Editing a minibinder against a bacterial ribbon-helix-helix protein

The target, a bacterial ribbon-helix-helix domain-containing protein: MALGGGGGDLAGSRLRKHSITIAGHRTSLSLEDAFWHRLQAIAAGRGQSVGALIEAIDSARAERGEPAGNLSSAVRVFVLEQSVPGP

The starting design, a 91-residue minibinder: SEEEEEEEEEEEYIEEEIKALRRRFRRLIRELIRLGADEKEIRSIVRKYRKMMRRLTRQGMSPEPFLLAFIVFVDILENKLEEVKRRKKKN

Predicted structure:
Amino acid sequence: MALGGGGGDLAGSRLRKHSITIAGHRTSLSLEDAFWHRLQAIAAGRGQSVGALIEAIDSARAERGEPAGNLSSAVRVFVLEQSVPGP
Amino acid sequence: SEEEEEEEEEEEYIEEEIKALRRRFRRLIRELIRLGADEKEIRSIVRKYRKMMRRLTRQGMSPEPFLLAFIVFVDILENKLEEVKRRKKKN
Repeated sequence: MALGGGGGDLAGSRLRKHSITIAGHRTSLSLEDAFWHRLQAIAAGRGQSVGALIEAIDSARAERGEPAGNLSSAVRVFVLEQSVPGP
Repeated sequence: SEEEEEEEEEEEYIEEEIKALRRRFRRLIRELIRLGADEKEIRSIVRKYRKMMRRLTRQGMSPEPFLLAFIVFVDILENKLEEVKRRKKKN
């Protein structure tokens, strides 16, 4: 059910807090609607939950030795890269 | 039709958001310079931004990927600005 709260708000850039489960722990992630909707679509296209996709993004970051913080930023970069045609 | 009008209104909102984000991007760059942030870092971020914008333009992308890109680069600059402000507050 995609109900737009607040109507009239600027589309796409509104930051919203999302509750998700990562590695068995509930956490919250703040993402703009444009990114959240794309993340949901990418996860659906891969046959996985949004939580599983975010966990994969976080794990890939950790494997590269990147700091654990700033998960929202890592998710945004991931979504952008998936939304632009490759070479 | 109503569907065409809704799509046109949504694109107009996206374009307005892009204009606002572009203004914010410019303000963030100016503030970083004013606070003495590392010029090499600023230039690297701007170069990546310009490369992404050229890529999106060359591919003929619709407005939404531009919106995503602007949000990413504004986020990068905001994080950098907060880092610079923390250093100055400690000094």

The site on the target takes in an N-terminal stretch from Gly7 to Ser13, a patch formed by Glu32, Ala34, Phe35 and Arg38, and a helix running through Ser73, Arg76 and Leu80 into a tail around Val84 and Pro85. The binder faces it with three helices. Every structure and outcome here is computed, and none has been confirmed by experiment. Each variant is compared with the parent sequence, meaning the best design so far. Edits are always made in the binder.

1. Leu68Glu puts an acid in helix 3, where the leucine rests against the target's Ala34, Phe35 and Arg38. How does this variant compare with the parent sequence? It is predicted to do far worse, and the edit is dropped. No reliable bound arrangement emerges. The likely reason is that a mostly nonpolar patch cannot make up for stripping water from a carboxylate, even with an arginine nearby.

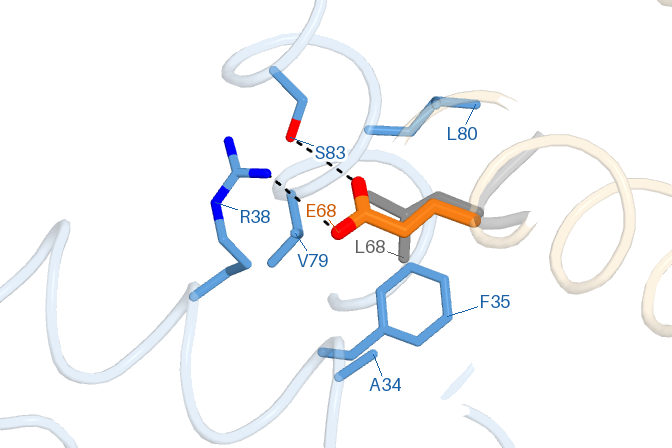
Leu68Glu near the target's Ala34, Phe35 and Arg38, with the old side chain gray, the new one orange and target residues blue. Each close-up shows one of several predicted models, with close polar atoms joined by dashes; some don't hold up in repeat predictions, and the text doesn't count them.

2. Ile76Arg replaces a helix 3 isoleucine that has no lasting contact with the target. What is the net effect on binding? A gain is predicted, and this variant becomes the parent sequence. The arginine makes no lasting contact either, so the interface offers no explanation. Any benefit may come through the binder's own fold or surface charge.

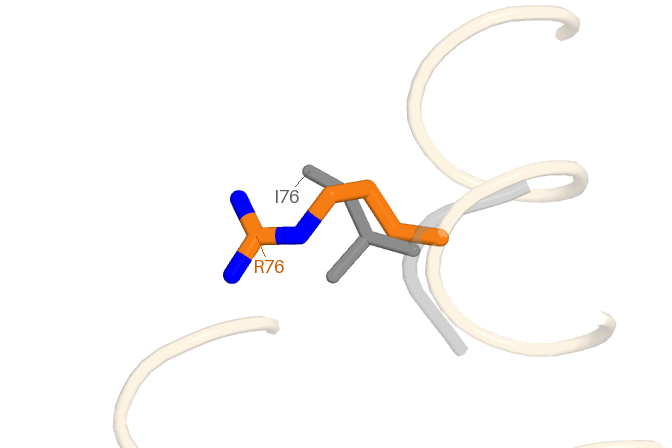
Ile76Arg, with no target residue close enough to be drawn.

3. Pro65Leu changes a helix 3 proline that only grazes the target's Leu80 and Ser83. Is that good or bad for binding? Very bad, by prediction, so the proline stays. The leucine packs against the target's Ser83, but the binder shifts. Its Met52 leaves the target's Leu80, and its Arg55 loses the target's Glu81 and Val84. The compact, rigid proline may help seat helix 3 in a way that leucine cannot.

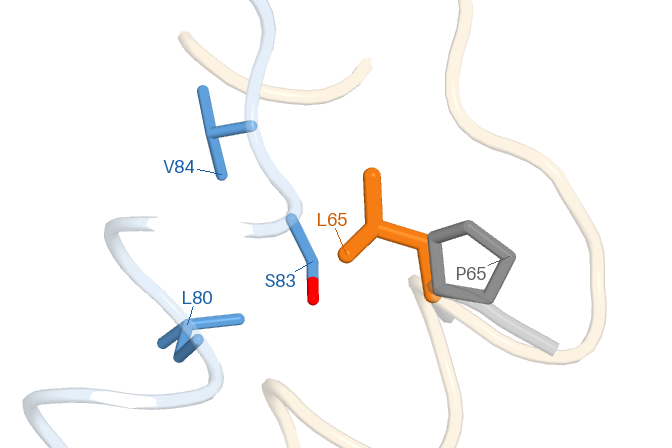
Pro65Leu beside the target's Leu80, Ser83 and Val84.

4. Tyr13Glu swaps a ring for an acid in helix 1, where the tyrosine brushes the target's Leu10. Is binding increased, decreased or unchanged? It is predicted to be essentially unchanged, and the parent sequence is kept. The glutamate brushes the target's Ala11 instead. One marginal contact replaces another, which suggests that little depends on this side chain.

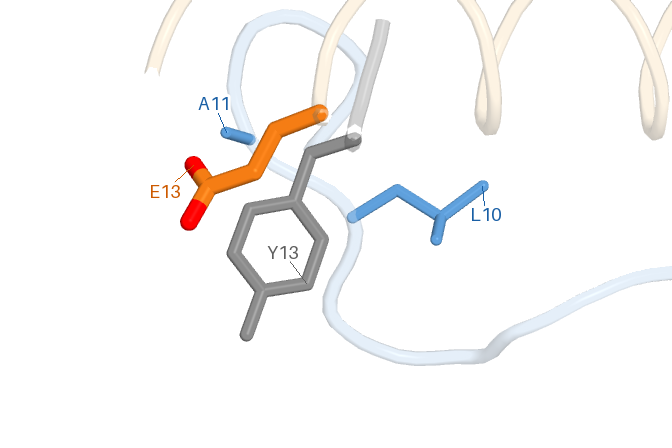
Tyr13Glu beside the target's Leu10 and Ala11.

5. Glu78Leu removes a charge from helix 3, at a position with no persistent target contact. Is it tolerated without loss of affinity? No, predicted affinity falls sharply, and the edit is discarded. The leucine finds no persistent partner either, so the contacts leave the loss unexplained. A residue can evidently matter in these predictions without gripping the target.

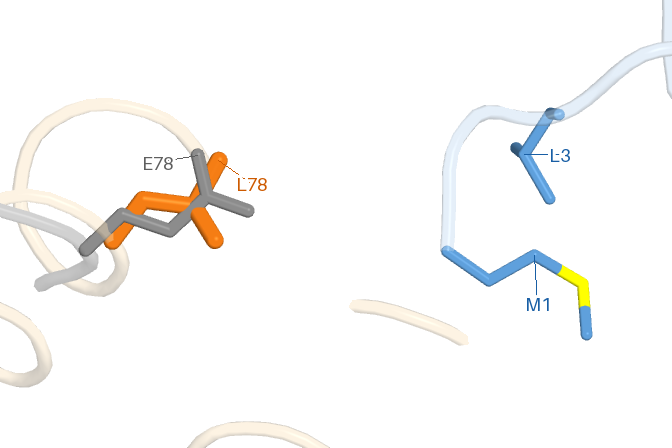
Glu78Leu with the target's Met1 and Leu3.

6. Phe70Ser exchanges a large ring in helix 3, not in regular contact with the target, for a small polar group. How does the variant measure up to the parent sequence? It is predicted to outperform it and takes its place. The serine also stays off the target, but the binder's Glu17 gains a hydrogen bond to the backbone of the target's Gly12. Removing bulk may let the helices settle differently. The binder's Met52 and Arg55 lose the same contacts as with Pro65Leu, so those losses alone probably do not explain that earlier result.

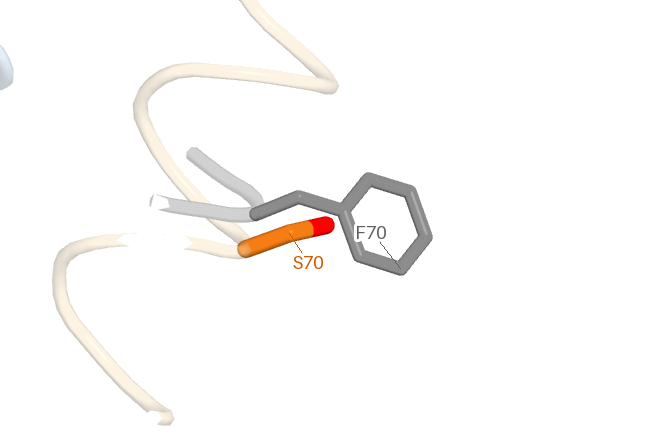
Phe70Ser, with no target residue near enough to appear.

7. Leu56Pro alters a helix 2 leucine that lies against the target's Val84. What does this do to binding overall? A large loss is predicted, and the leucine is retained. The variant has no dependable placement on the target. Proline lacks the backbone NH that a helix uses for hydrogen bonding, so it probably distorts helix 2 as well as removing a nonpolar contact. The two effects cannot be separated here.

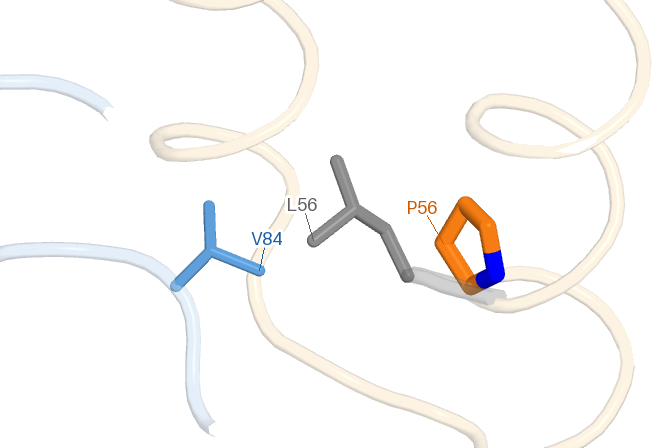
Leu56Pro next to the target's Val84.

8. Gln59Glu turns an amide into an acid in helix 2, where the glutamine leans on the target's Pro85. Does binding benefit or suffer? Neither, according to the prediction, and the parent sequence stands. Glutamate leans on the same proline. The two side chains are nearly identical in shape, which seems to count for more here than charge.

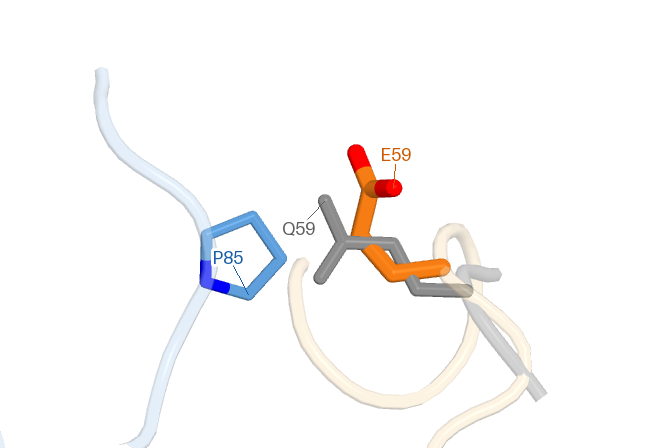
Gln59Glu next to the target's Pro85.

9. Leu67Asp puts a short acid in helix 3, in place of a leucine packed against the target's Gly12. Does binding rise, fall or hold? It is predicted to fall, so the edit is left behind. The aspartate has no stable target contact, and the binder's Ile71 comes away from the target's Ser13. Glycine offers only backbone to pack against, and a long nonpolar side chain may be better able to reach it.

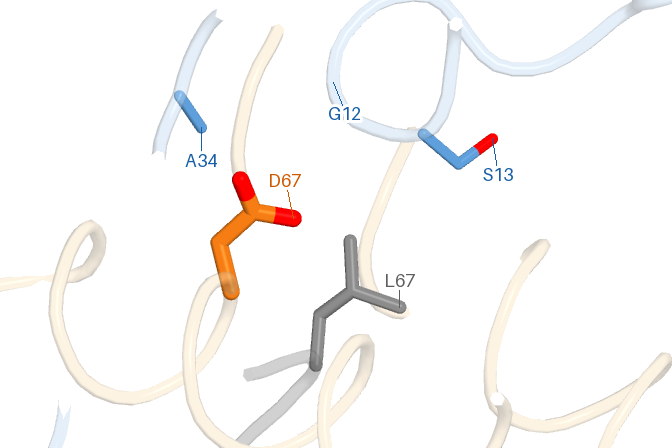
Leu67Asp near the target's Gly12, Ser13 and Ala34.

10. Glu10His changes a helix 1 glutamate that rests on the target's Leu10. Can the binder take this edit without losing affinity? Yes, predicted affinity is about the same, though the edit is not carried forward. Histidine rests on the same leucine, so this contact appears to need neither a negative charge nor a precise shape.

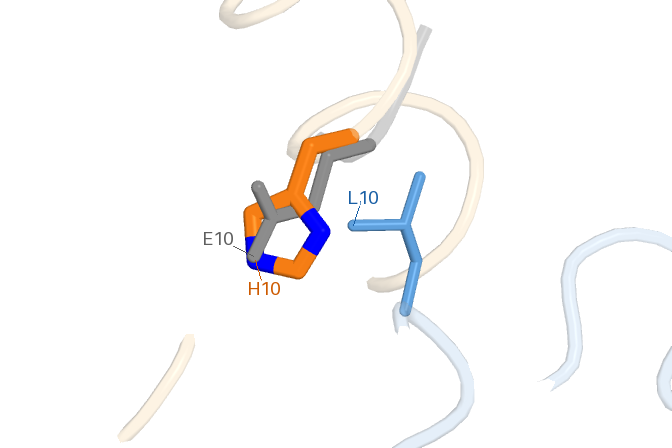
Glu10His beside the target's Leu10.

11. Leu67Ala trims the leucine on the target's Gly12 to a methyl group. How does this variant fare against the parent sequence? It is expected to underperform, and the leucine stays. Alanine makes no regular target contact, although the binder's Leu68 gains packing on the target's Arg38 and its Asn79 gains a hydrogen bond to the target's Asn70. Since alanine and aspartate both do worse, the missing leucine bulk is a likelier cause than charge alone.

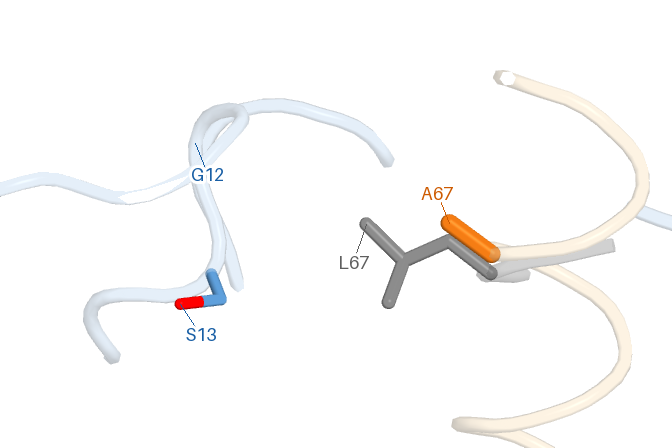
Leu67Ala near the target's Gly12 and Ser13.

12. Glu64Asp shortens a helix 3 acid by one carbon; in the parent sequence, the glutamate only skims the target's Ala34 and Arg38. What is the net result for binding? A loss is predicted, and the edit is set aside. Yet the aspartate forms a salt bridge with the target's Arg38, and the binder's Leu68 packs on that arginine, while its Asp75 stops packing on the target's Arg76. These contacts do not clearly account for the loss. Glutamate's longer reach or greater liking for helices may matter.

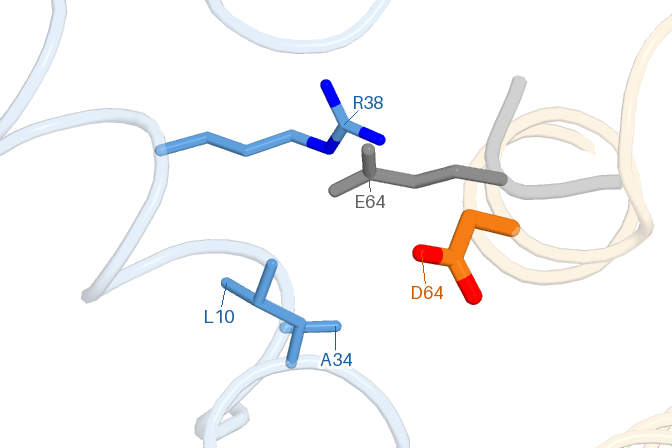
Glu64Asp near the target's Leu10, Ala34 and Arg38.

13. Tyr13Phe removes the hydroxyl from the helix 1 tyrosine, which now packs on the target's Leu10 and Ala11. Is this helpful or harmful to binding? Neither is predicted, and the parent sequence remains. Phenylalanine keeps only the contact with the target's Ala11. Together with Tyr13Glu, this suggests that neither the hydroxyl nor the ring is essential.

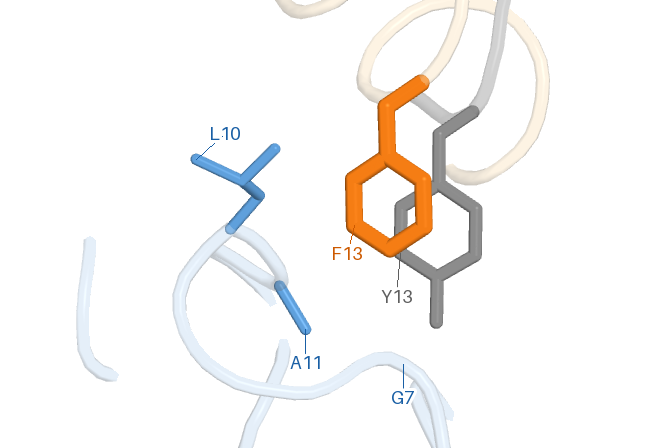
Tyr13Phe near the target's Gly7, Leu10 and Ala11.

14. Glu64Phe places an aromatic ring where the glutamate lightly touches the target's Ala34 and Arg38. Is binding stronger, weaker or the same? It is predicted to be much weaker, and the glutamate is kept. The ring packs on the target's Ala34, but the binder's Glu17 and Leu67 both lose the target's Gly12. With aspartate worse and phenylalanine far worse, the position seems to want both glutamate's length and its charge beside the arginine.

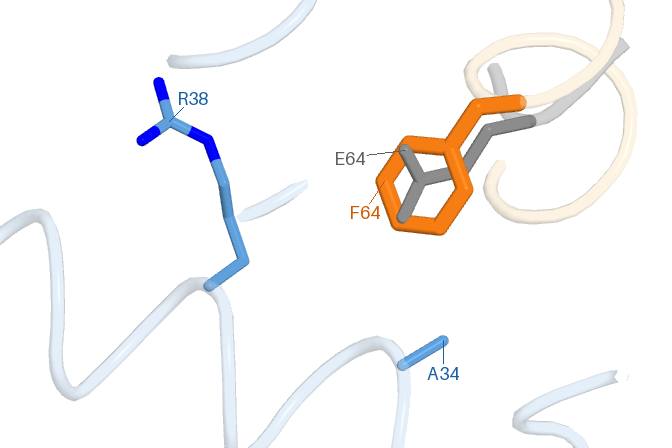
Glu64Phe beside the target's Ala34 and Arg38.

15. Glu17Tyr replaces a helix 1 glutamate that packs on the target's Ala11 and hydrogen-bonds to its Ser13 and to the backbone of its Gly12 and Ser13. Does affinity survive the edit? Not fully: it is predicted to drop, and the variant is not kept. Tyrosine packs on the target's Ser13 with none of those hydrogen bonds. The binder's Ile14 gains the target's Ala11, but its Leu67, Leu68 and Ile71 each lose a contact. A carboxylate probably holds this glycine-rich stretch better than a bulky ring does.

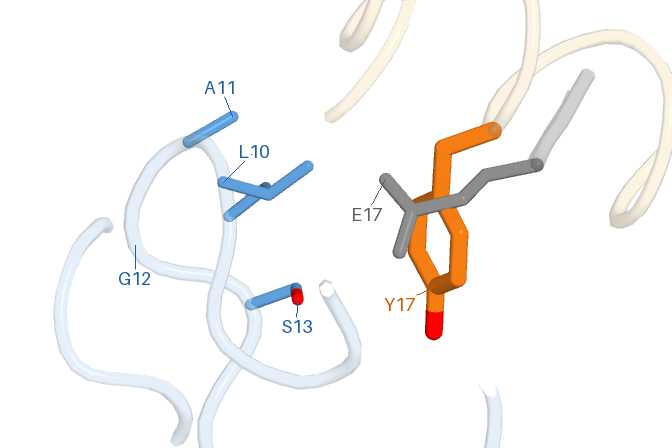
Glu17Tyr alongside the target's Leu10, Ala11, Gly12 and Ser13.

16. Ala69Tyr enlarges a helix 3 alanine that sits against the target's Leu80. How does it compare with the parent sequence? It is predicted to fall short, so alanine remains. Tyrosine reaches the target's Leu80 and Val84, but the binder's Tyr13, Gln59 and Leu67 lose the target's Leu10, Pro85 and Gly12, respectively. The ring may act as a wedge, gaining contact locally while loosening the fit elsewhere.

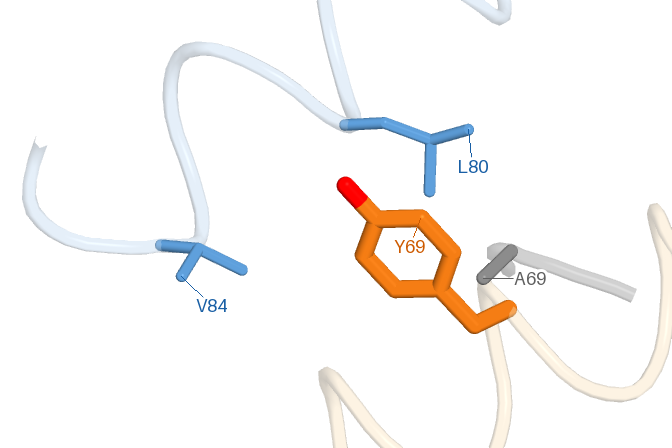
Ala69Tyr against the target's Leu80 and Val84.

17. Gln59Arg brings a long, positive side chain to the position resting on the target's Pro85. What is the balance for binding? No net effect is predicted, and the parent sequence is unchanged. Arginine keeps the packing and adds hydrogen bonds to the backbone of the target's Gly86 and Pro87. Meanwhile the binder's Arg55 loses its bond to the backbone of the target's Pro85, and its Tyr13 leaves the target's Leu10. Gains and losses may cancel, and bonds to a chain end may be worth little.

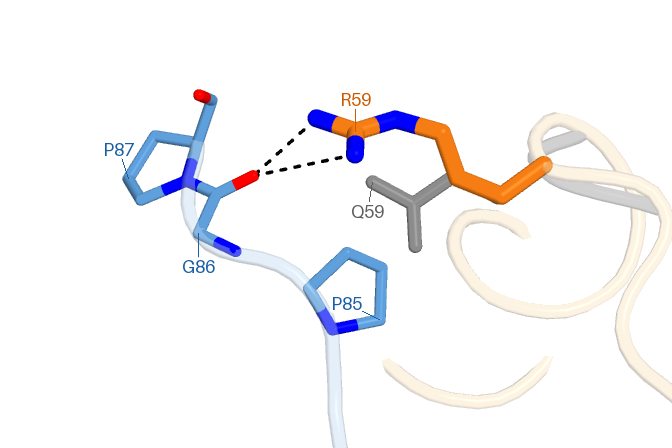
Gln59Arg near the target's Pro85, Gly86 and Pro87.

18. Asp75Met replaces a helix 3 aspartate that hydrogen-bonds to the target's Ser73 and both packs against and forms a salt bridge with its Arg76. Is that good or bad for binding? Bad, as modelled, and the aspartate stays. Methionine keeps only the packing. The binder's Asn79 also loses its hydrogen bond to the target's Ser73, and its Arg55 loses the one to the backbone of the target's Pro85. Nonpolar contact apparently cannot replace the polar pairing here.

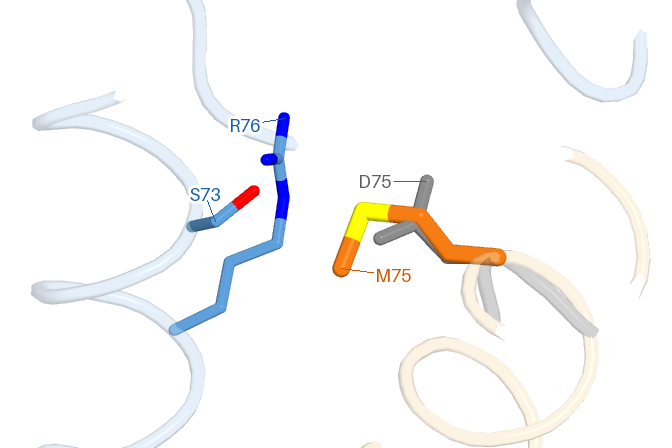
Asp75Met near the target's Ser73 and Arg76, with the old binder laid onto the new pose.

19. Ile71His puts a polar ring in helix 3, where the isoleucine packs against the target's Ser13, Glu32 and Phe35. Is binding increased, decreased or unchanged? An increase is predicted, and the variant becomes the parent sequence. Histidine keeps that packing and adds a hydrogen bond to the target's Ser13, which probably suits this partly polar patch. Nearby, the binder's Ile14 gains the target's Ala11, and its Glu17 trades backbone hydrogen bonds for packing on the target's Gly8 and Ser13. The binder's Leu67 leaves the target's Gly12, so that particular contact appears dispensable in this setting.

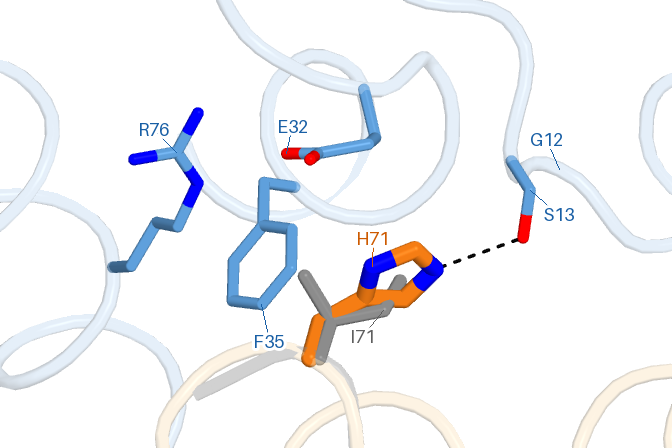
Ile71His among the target's Gly12, Ser13, Glu32, Phe35 and Arg76.

The best design overall carries Ile76Arg, Phe70Ser and Ile71His. It is predicted to bind far better than the starting design, and its interface is modelled with confidence.

The final sequence: SEEEEEEEEEEEYIEEEIKALRRRFRRLIRELIRLGADEKEIRSIVRKYRKMMRRLTRQGMSPEPFLLASHVFVDRLENKLEEVKRRKKKN

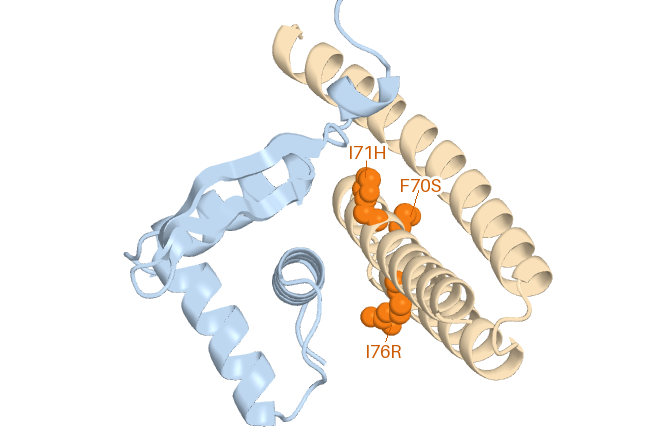
The whole final complex, with the target pale blue, the binder pale orange and the side chains that differ from the start as orange spheres.

The predictions favor a binder whose helix 3 carries the interface with a nonpolar center and polar edges. At the center, the binder's Leu68 covers the target's Ala34 and Phe35, and its small Ala69 fits against the target's Leu80. Its Val72, never edited, lies on the target's Phe35, Arg76, Val77 and Leu80. At the edges, the favored pairings are the binder's Glu64 with the target's Arg38, its Asp75 with the target's Ser73 and Arg76, and its Glu17 and His71 with the target's Ser13. In helix 2, the binder's Leu56 supplies nonpolar contact with the target's Val84.

The predictions also favor keeping the binder's Pro65, Leu67 and Glu78 and adopting Ser70 and Arg76, although these touch the target little or not at all. Binder positions 10, 13 and 59 accept every substitution tried. The changes to avoid in the binder are an acid at 68, proline at 56, short side chains at 67, aspartate at 64, large rings at 17, 64 or 69, and nonpolar replacements for the acids at 75 and 78. An added contact is favored only when the rest of the fit holds up.